# Edits to a minibinder against a DUF192 domain-containing protein

The target was a DUF192 domain-containing protein from Pseudomonadaceae.

Target sequence: MSAPIRPVQVWRGDRLLVELQLFRAFSPWQRARGLLGRPSPGALQGHWLQPCNAVHSWFMGYAIDLLFLDASGRVIKRVVALQPWRMAACRHARSVIELAAGEARRLSIEEGDLCLSAP

Starting binder: SEEEEEAYIEMPAKFDKDNAKKLLEILEKNEDKDDIVLELKEILEAYANGKEPDEKKLEAFLRNFHPV

The predicted pose of the binder on its target:
Amino acid sequence: MSAPIRPVQVWRGDRLLVELQLFRAFSPWQRARGLLGRPSPGALQGHWLQPCNAVHSWFMGYAIDLLFLDASGRVIKRVVALQPWRMAACRHARSVIELAAGEARRLSIEEGDLCLSAP
Amino acid sequence: SEEEEEAYIEMPAKFDKDNAKKLLEILEKNEDKDDIVLELKEILEAYANGKEPDEKKLEAFLRNFHPV
Repeated sequence: MSAPIRPVQVWRGDRLLVELQLFRAFSPWQRARGLLGRPSPGALQGHWLQPCNAVHSWFMGYAIDLLFLDASGRVIKRVVALQPWRMAACRHARSVIELAAGEARRLSIEEGDLCLSAP
Repeated sequence: SEEEEEAYIEMPAKFDKDNAKKLLEILEKNEDKDDIVLELKEILEAYANGKEPDEKKLEAFLRNFHPV
């Protein structure tokens, strides 16, 4: 049985910036629930939603950082601290990484960075 | 399980008129103006006016739209 959490490397050019531990929503129910009723992710932790190009924070009690990724895993939009009761979207995105508010900035993850899942 | 079904809120397959109006008020404060946000507003406006929007358009939208 494979673990639900997967390492994801963030690259800038040929430089490895950081490795994240991301929970991948395996079932439609997991994707439909998201972080609702769960605490904010911890350091270097988060969720990876695929397919996804839009998210909402309705009914949430805390803010969340978002990285919208294209089909190759490249960050094409970064949203810092999406507040509760908001929506964020990116037409060209194919997936979304969700991190605790402030983590994208603390880890210096920027648009153009490449996120790759380790085997 | 019955507790799992009660533990989360699913995006409905369609909205009632009152919920659509409330969500439109929420979206009016939204800073993100991506075309997808505008698409959701269009869908909700149909429901708020007592109409049924194109079901295929709604299904396609919901496939990529998730809670955080």

All structures and outcomes were computed, not measured, with each effect judged by comparing predicted interfaces.

## 1. P12T and D35E

With P12T and D35E, computed binding went up. In the binder's second helix, E35 kept the salt bridge to target R91 and also packed against that arginine, plausibly through its longer side chain. Position 12, in the first helix, made no lasting target contact before or after. Binder Y8 and M11 lost their packing against target R33 and W58, respectively. Neither edit could be credited alone, and both were carried into the reference, the best design so far.

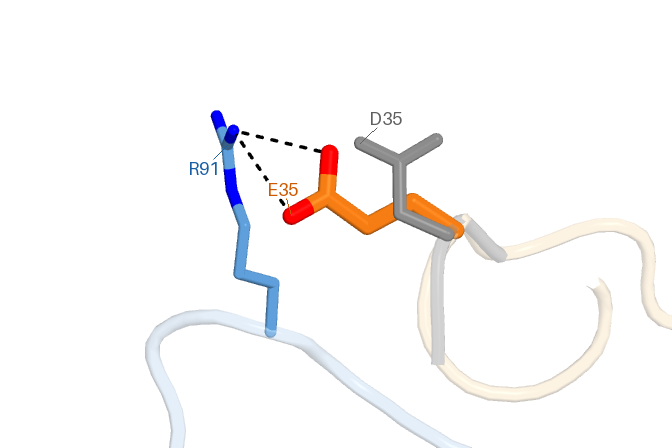
D35E beside target R91, with the old side chain gray, the new one orange and target residues blue. Throughout, dashed lines are the polar contacts of just the one model drawn; the text follows the consensus of the predictions, so the two can differ.

## 2. S1T and V68M

The S1T and V68M variant underperformed the reference in silico. Position 1 had no stable contact in either form. At the binder's C-terminus, V68 had hydrogen-bonded backbone to backbone with target L35 and H56 and packed against V55, S57, M60 and I64. Methionine kept most of this but traded V55 for Y62, and binder F65 also lost V55. A long, flexible side chain may have fitted less snugly, although the edit was not tested alone.

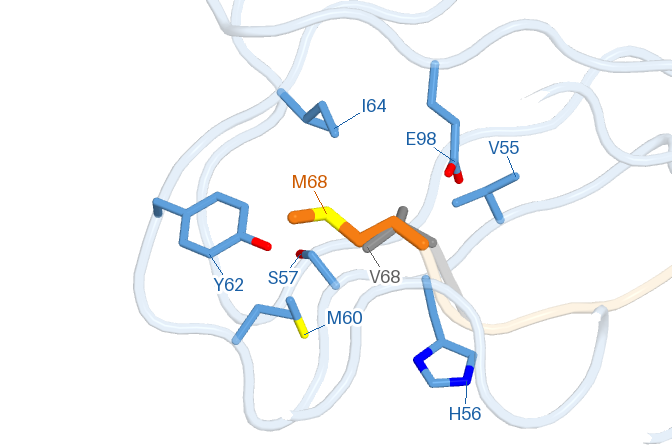
V68M among target V55, H56, S57, M60, Y62 and I64.

## 3. D34M

D34M made the binder far less likely to bind, by the model. In the loop before the second helix, D34 had packed against target A89 and C90 and hydrogen-bonded to the backbone of R91. The variant could not be placed reliably on the target. Methionine lacks a carboxylate to accept that bond, suggesting that the loop needed a polar anchor.

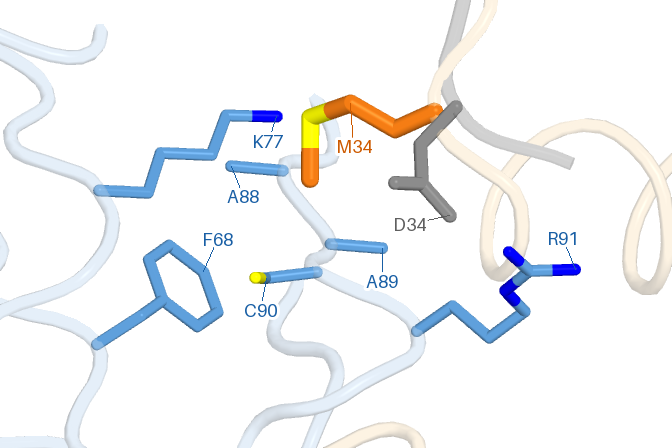
D34M laid onto the earlier pose, near target K77, A89, C90 and R91.

## 4. L27F and D34M

Combining L27F with D34M was predicted to weaken binding greatly. Binder L27, in the first helix, had packed against target M87, but the model found no convincing arrangement for the variant. Because D34M alone had done the same, the result showed only that phenylalanine did not compensate.

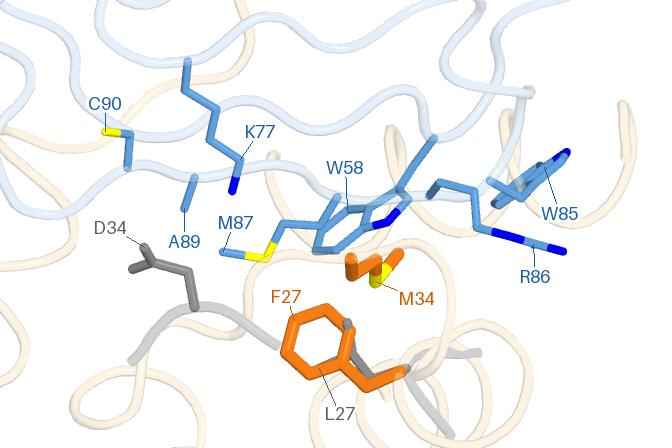
L27F and D34M laid onto the earlier pose, near target W58, K77, M87, A89 and C90.

## 5. N30E and D34T

Computed binding fell sharply with N30E and D34T. In the binder's loop, N30 had packed against target M87 and hydrogen-bonded to its backbone. Glutamate cannot donate a side-chain hydrogen bond as asparagine can, and threonine lacks the charge and reach of D34. Either change might have loosened the loop, but the complex was too uncertain to show new contacts.

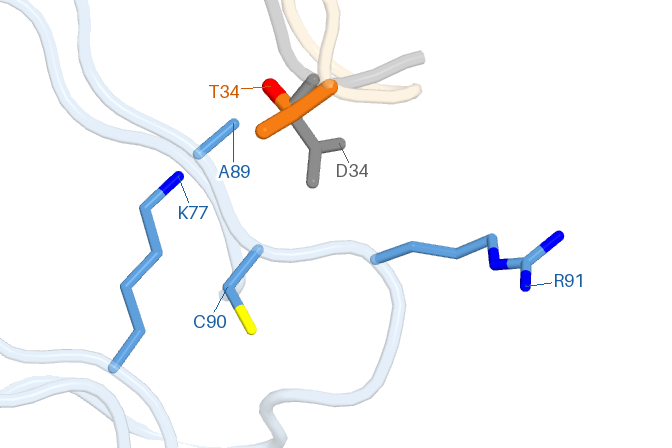
D34T laid onto the earlier pose, near target K77, A89, C90 and R91.

## 6. L40Q

The L40Q variant was expected to be a much weaker binder. From the second helix, L40 had packed against target W58 and M87, whereas glutamine left no dependable model of the complex. A polar amide probably suited these nonpolar neighbours poorly and may also have disturbed the binder's own core.

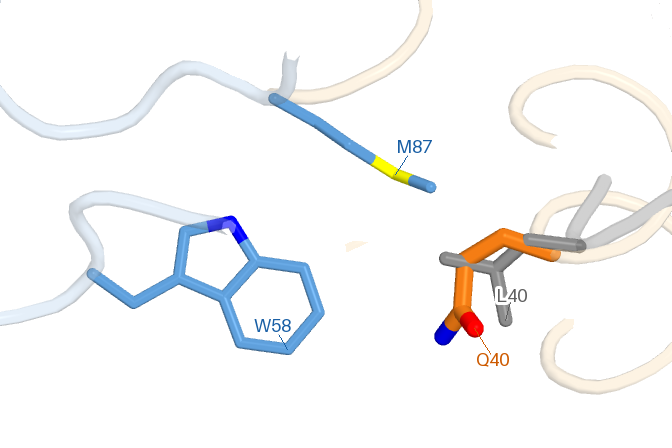
L40Q beside target W58 and M87.

## 7. F65M

F65M was predicted to weaken binding substantially. In the binder's short strand, F65 had packed against target A54, V55, H56, W58 and M87. Methionine lost V55 and W58. Nearby, binder N64 stopped packing against target N53, and binder H66 lost its hydrogen bond to target R31. Hydrophobicity alone appeared insufficient, and the broad ring may have helped seat the whole strand.

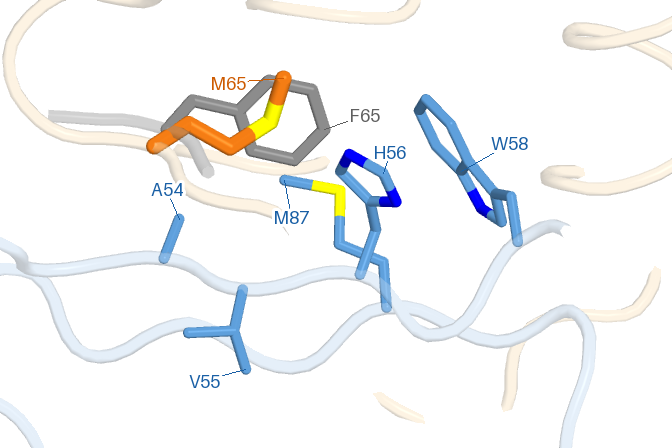
F65M among target A54, V55, H56, W58 and M87.

## 8. D34E and E35V

With D34E and E35V, computed binding went down. Binder E34 preserved the aspartate's contacts, including the hydrogen bond to the target backbone, and added packing against target R91. V35 still touched R91 but could not form a salt bridge. That missing charge pair was a plausible cause, although a cost from the longer E34 could not be excluded.

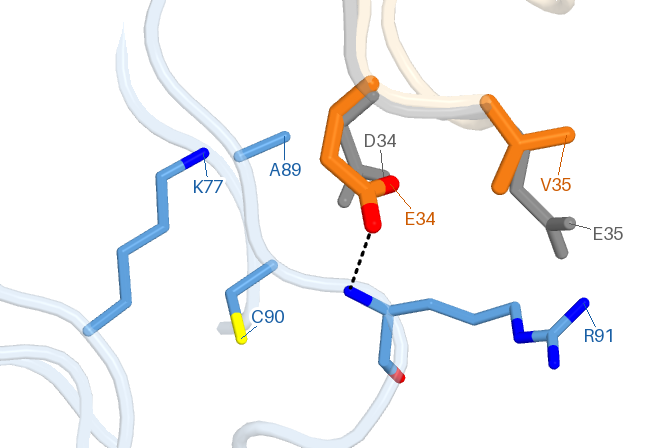
D34E and E35V near target K77, A89, C90 and R91.

## 9. K29T

K29T left computed binding essentially unchanged and was not kept. At the end of the binder's first helix, both lysine and threonine only grazed target R86, suggesting that the position contributed little.

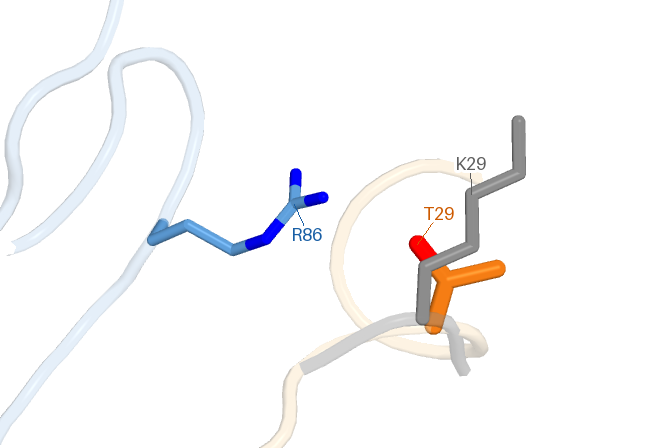
K29T near target R86.

## 10. E31Q and F65N

Together, E31Q and F65N underperformed by a wide margin in silico. Glutamine removed the charge that binder loop residue E31 had used in a salt bridge with target R86. Asparagine replaced the F65 ring with a small polar group. No reliable binding geometry emerged. The F65M result made the lost ring a likely contributor, while the effect of E31Q remained unresolved.

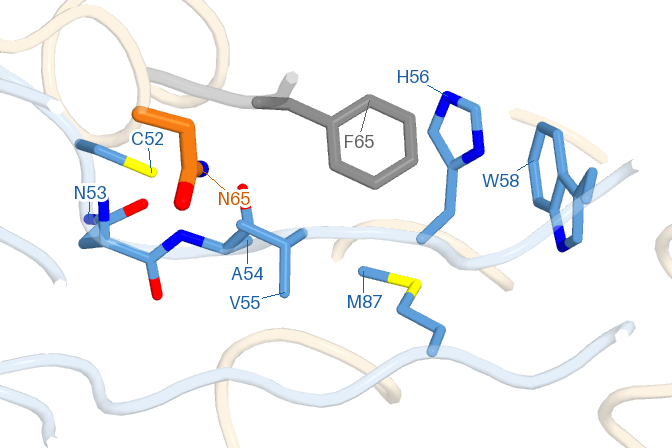
F65N laid onto the earlier pose, near target A54, V55, H56, W58 and M87.

## 11. I36V

I36V made the design more likely to bind, by the model, and was carried into the reference. Near the start of the binder's second helix, valine packed against target A89 and R91 just as isoleucine had. The smaller side chain may have fitted more easily, but the contacts did not explain the gain.

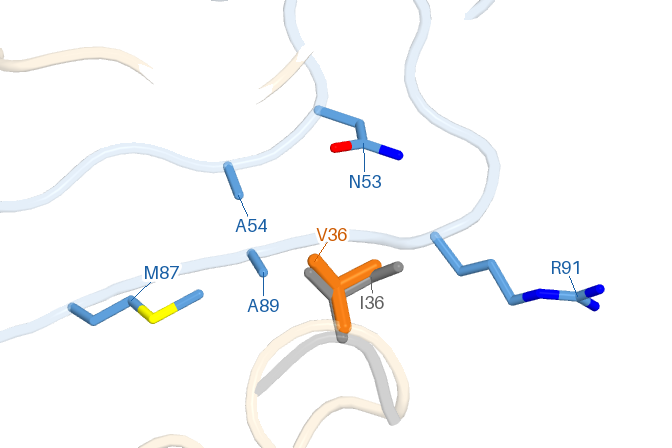
I36V near target N53, A54, M87, A89 and R91.

## 12. Y8F and F61L

The variant carrying Y8F and F61L was expected to be a weaker binder. In the first helix, Y8 had packed against target A32, whereas F8 met target F59. In the third helix, leucine lost the marginal contact of F61 with target M87. Binder L40 and N64 also stopped packing against target W58 and N53, respectively. These losses suggested a shift in fit that could not be assigned to either edit.

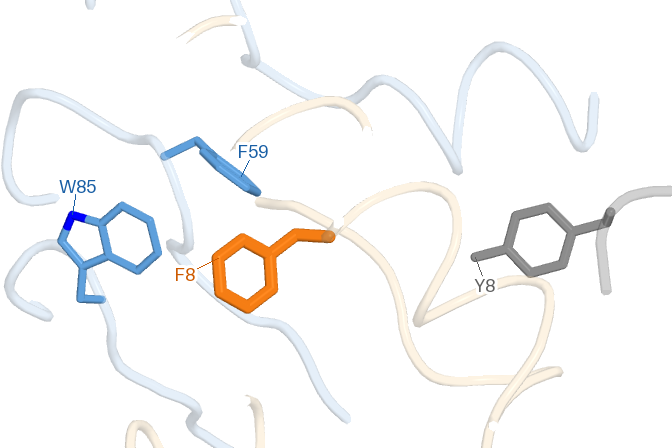
Y8F near target F59 and W85, with the old binder laid onto the new pose.

## 13. E25K

With E25K, the variant performed about as well as the reference in silico and was not kept. Neither residue at this site in the binder's first helix engaged the target consistently, which probably explained why reversing the charge mattered so little.

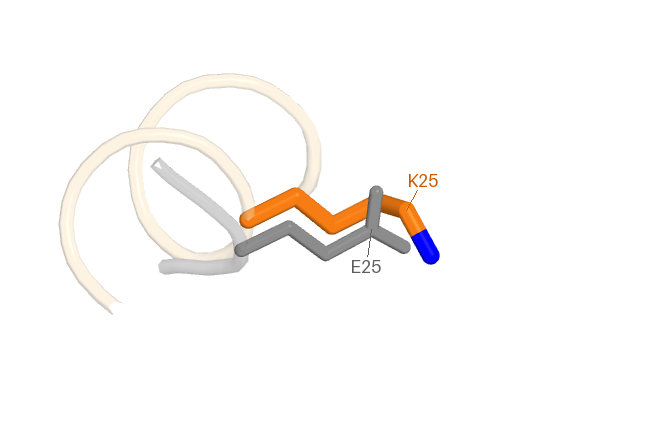
E25K, with no target residue close enough to be drawn.

## 14. E31Y and V68D

E31Y and V68D were predicted to weaken binding severely. Tyrosine could not reproduce the salt bridge to target R86, and aspartate introduced a charge where valine had packed against target V55, M60 and I64. Either could have been costly, and the binder's placement was too uncertain to distinguish them.

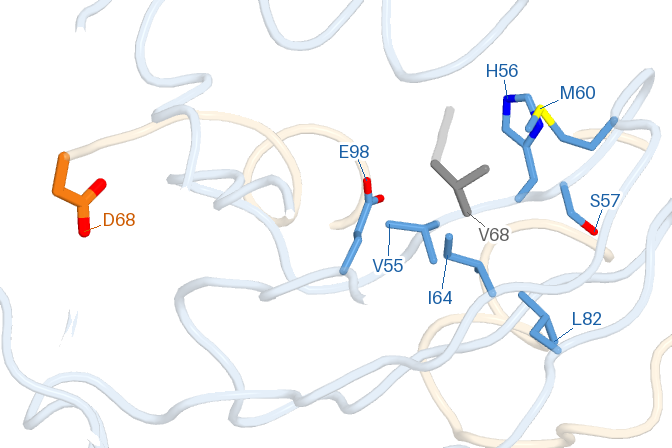
V68D laid onto the earlier pose, near target V55, H56, S57, M60, I64 and E98.

## 15. H66Y and V68I

Computed binding declined with H66Y and V68I. In the binder's strand, Y66 kept the histidine's backbone pairing with target A54 and H56, its hydrogen bond to R31 and its packing against R31 and C52. It gained contact with A32 but lost a hydrogen bond to the P51 backbone. I68 made the same contacts as valine. The lost bond was therefore a candidate explanation, though extra bulk at either position might have contributed.

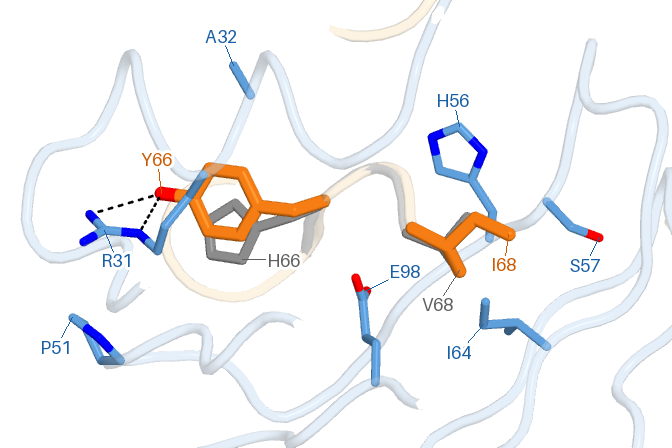
H66Y and V68I near target R31, A32, P51, H56, S57 and I64.

## 16. F61Y

The F61Y variant was much less likely to bind, by the model. Tyrosine lost the faint contact with target M87, and binder N64 no longer packed against target C52. These small changes did not account for so large an effect. The added hydroxyl may have disturbed packing that positioned the binder's third helix and the strand after it.

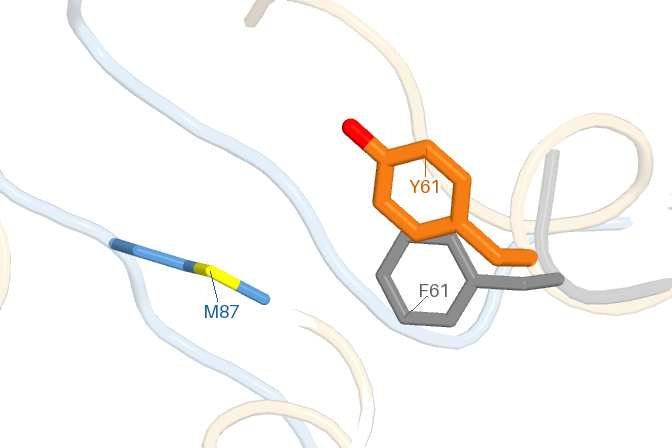
F61Y near target M87.

## 17. D16L

D16L outperformed the reference in silico and was carried forward. In the binder's first helix, aspartate had made no persistent target contact, whereas leucine packed against target W58, a natural partner for a nonpolar side chain. Binder E4 and E5 also gained packing against target P28, and E5 formed a salt bridge with target R31, while binder L27 lost target M87. The benefit may thus have included a repositioning of the helix.

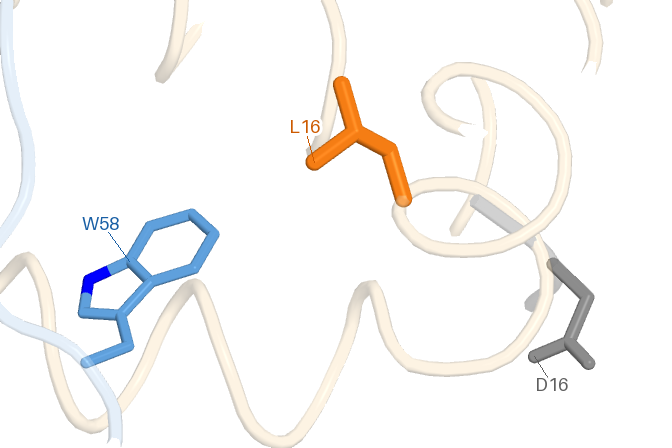
D16L beside target W58, with the old binder laid onto the new pose.

## 18. E5W and D34I

With E5W and D34I, computed binding dropped steeply. Binder W5 packed against target P28, R31 and P51 but gave up the salt bridge to R31. I34 retained none of the aspartate's contacts. Binder Y8 gained target P28, but binder L16, N30 and D32 lost packing against target W58, M87 and A88, respectively. The result was consistent with a lost loop anchor, although E5W may have shared the cost.

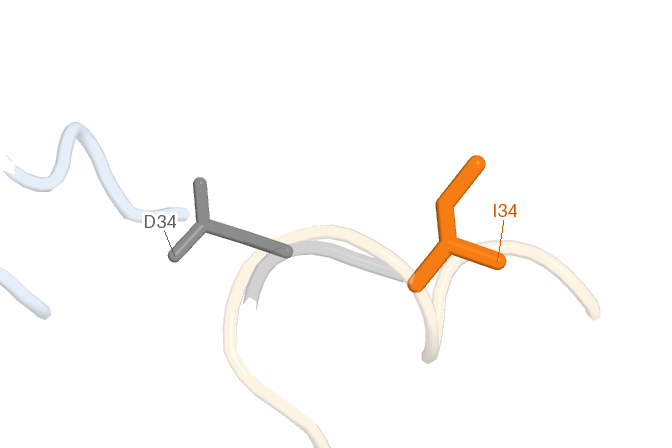
D34I with the old binder laid onto the new pose and no target residue close enough to be drawn.

## Final design

The best design overall was variant 17, carrying P12T, D16L, D35E and I36V. It was expected to be a much stronger binder than the starting design, and its interface was predicted with confidence.

Final binder: SEEEEEAYIEMTAKFLKDNAKKLLEILEKNEDKDEVVLELKEILEAYANGKEPDEKKLEAFLRNFHPV

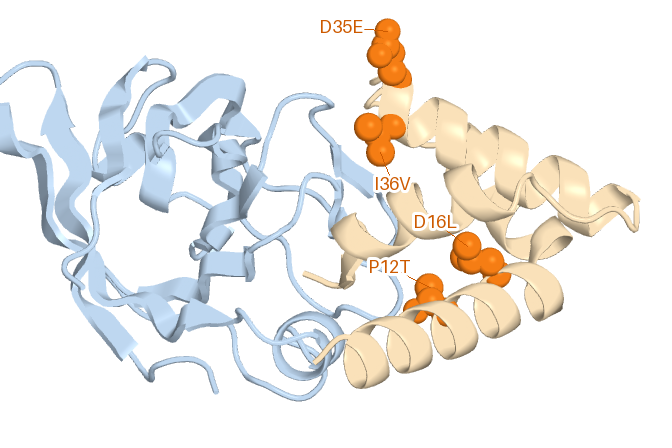
The final complex, with the target pale blue, the binder pale orange and side chains that differ from the start as orange spheres.

## What the target wants from a binder

The predictions favored a C-terminal segment, binder residues 64 to 68, paired backbone to backbone with the target around N53 to H56. Phenylalanine at 65 had the clearest support, since even methionine was costly. Histidine at 66 and compact, nonpolar valine at 68 were also preferred, although their replacements were tested only in pairs.

Around target W58 and M87, the model favored leucine at binder positions 16 and 40, with phenylalanine at 61. Adding polarity at 40 or 61 sharply reduced computed binding.

Along target R86 to R91, it favored a polar, largely acidic binder segment. N30 and D34 hydrogen-bonded to the target backbone, while E31, D32 and E35 formed salt bridges with target R86, K77 and R91, respectively. Valine was preferred to isoleucine at 36. Every variant lacking a carboxylate at 34 fared far worse in silico, and only the edits at the peripheral positions 25 and 29 appeared neutral. Overall, the predictions argued against removing the loop's acidic groups, losing the ring at 65 or placing polar side chains against the target's hydrophobic patch.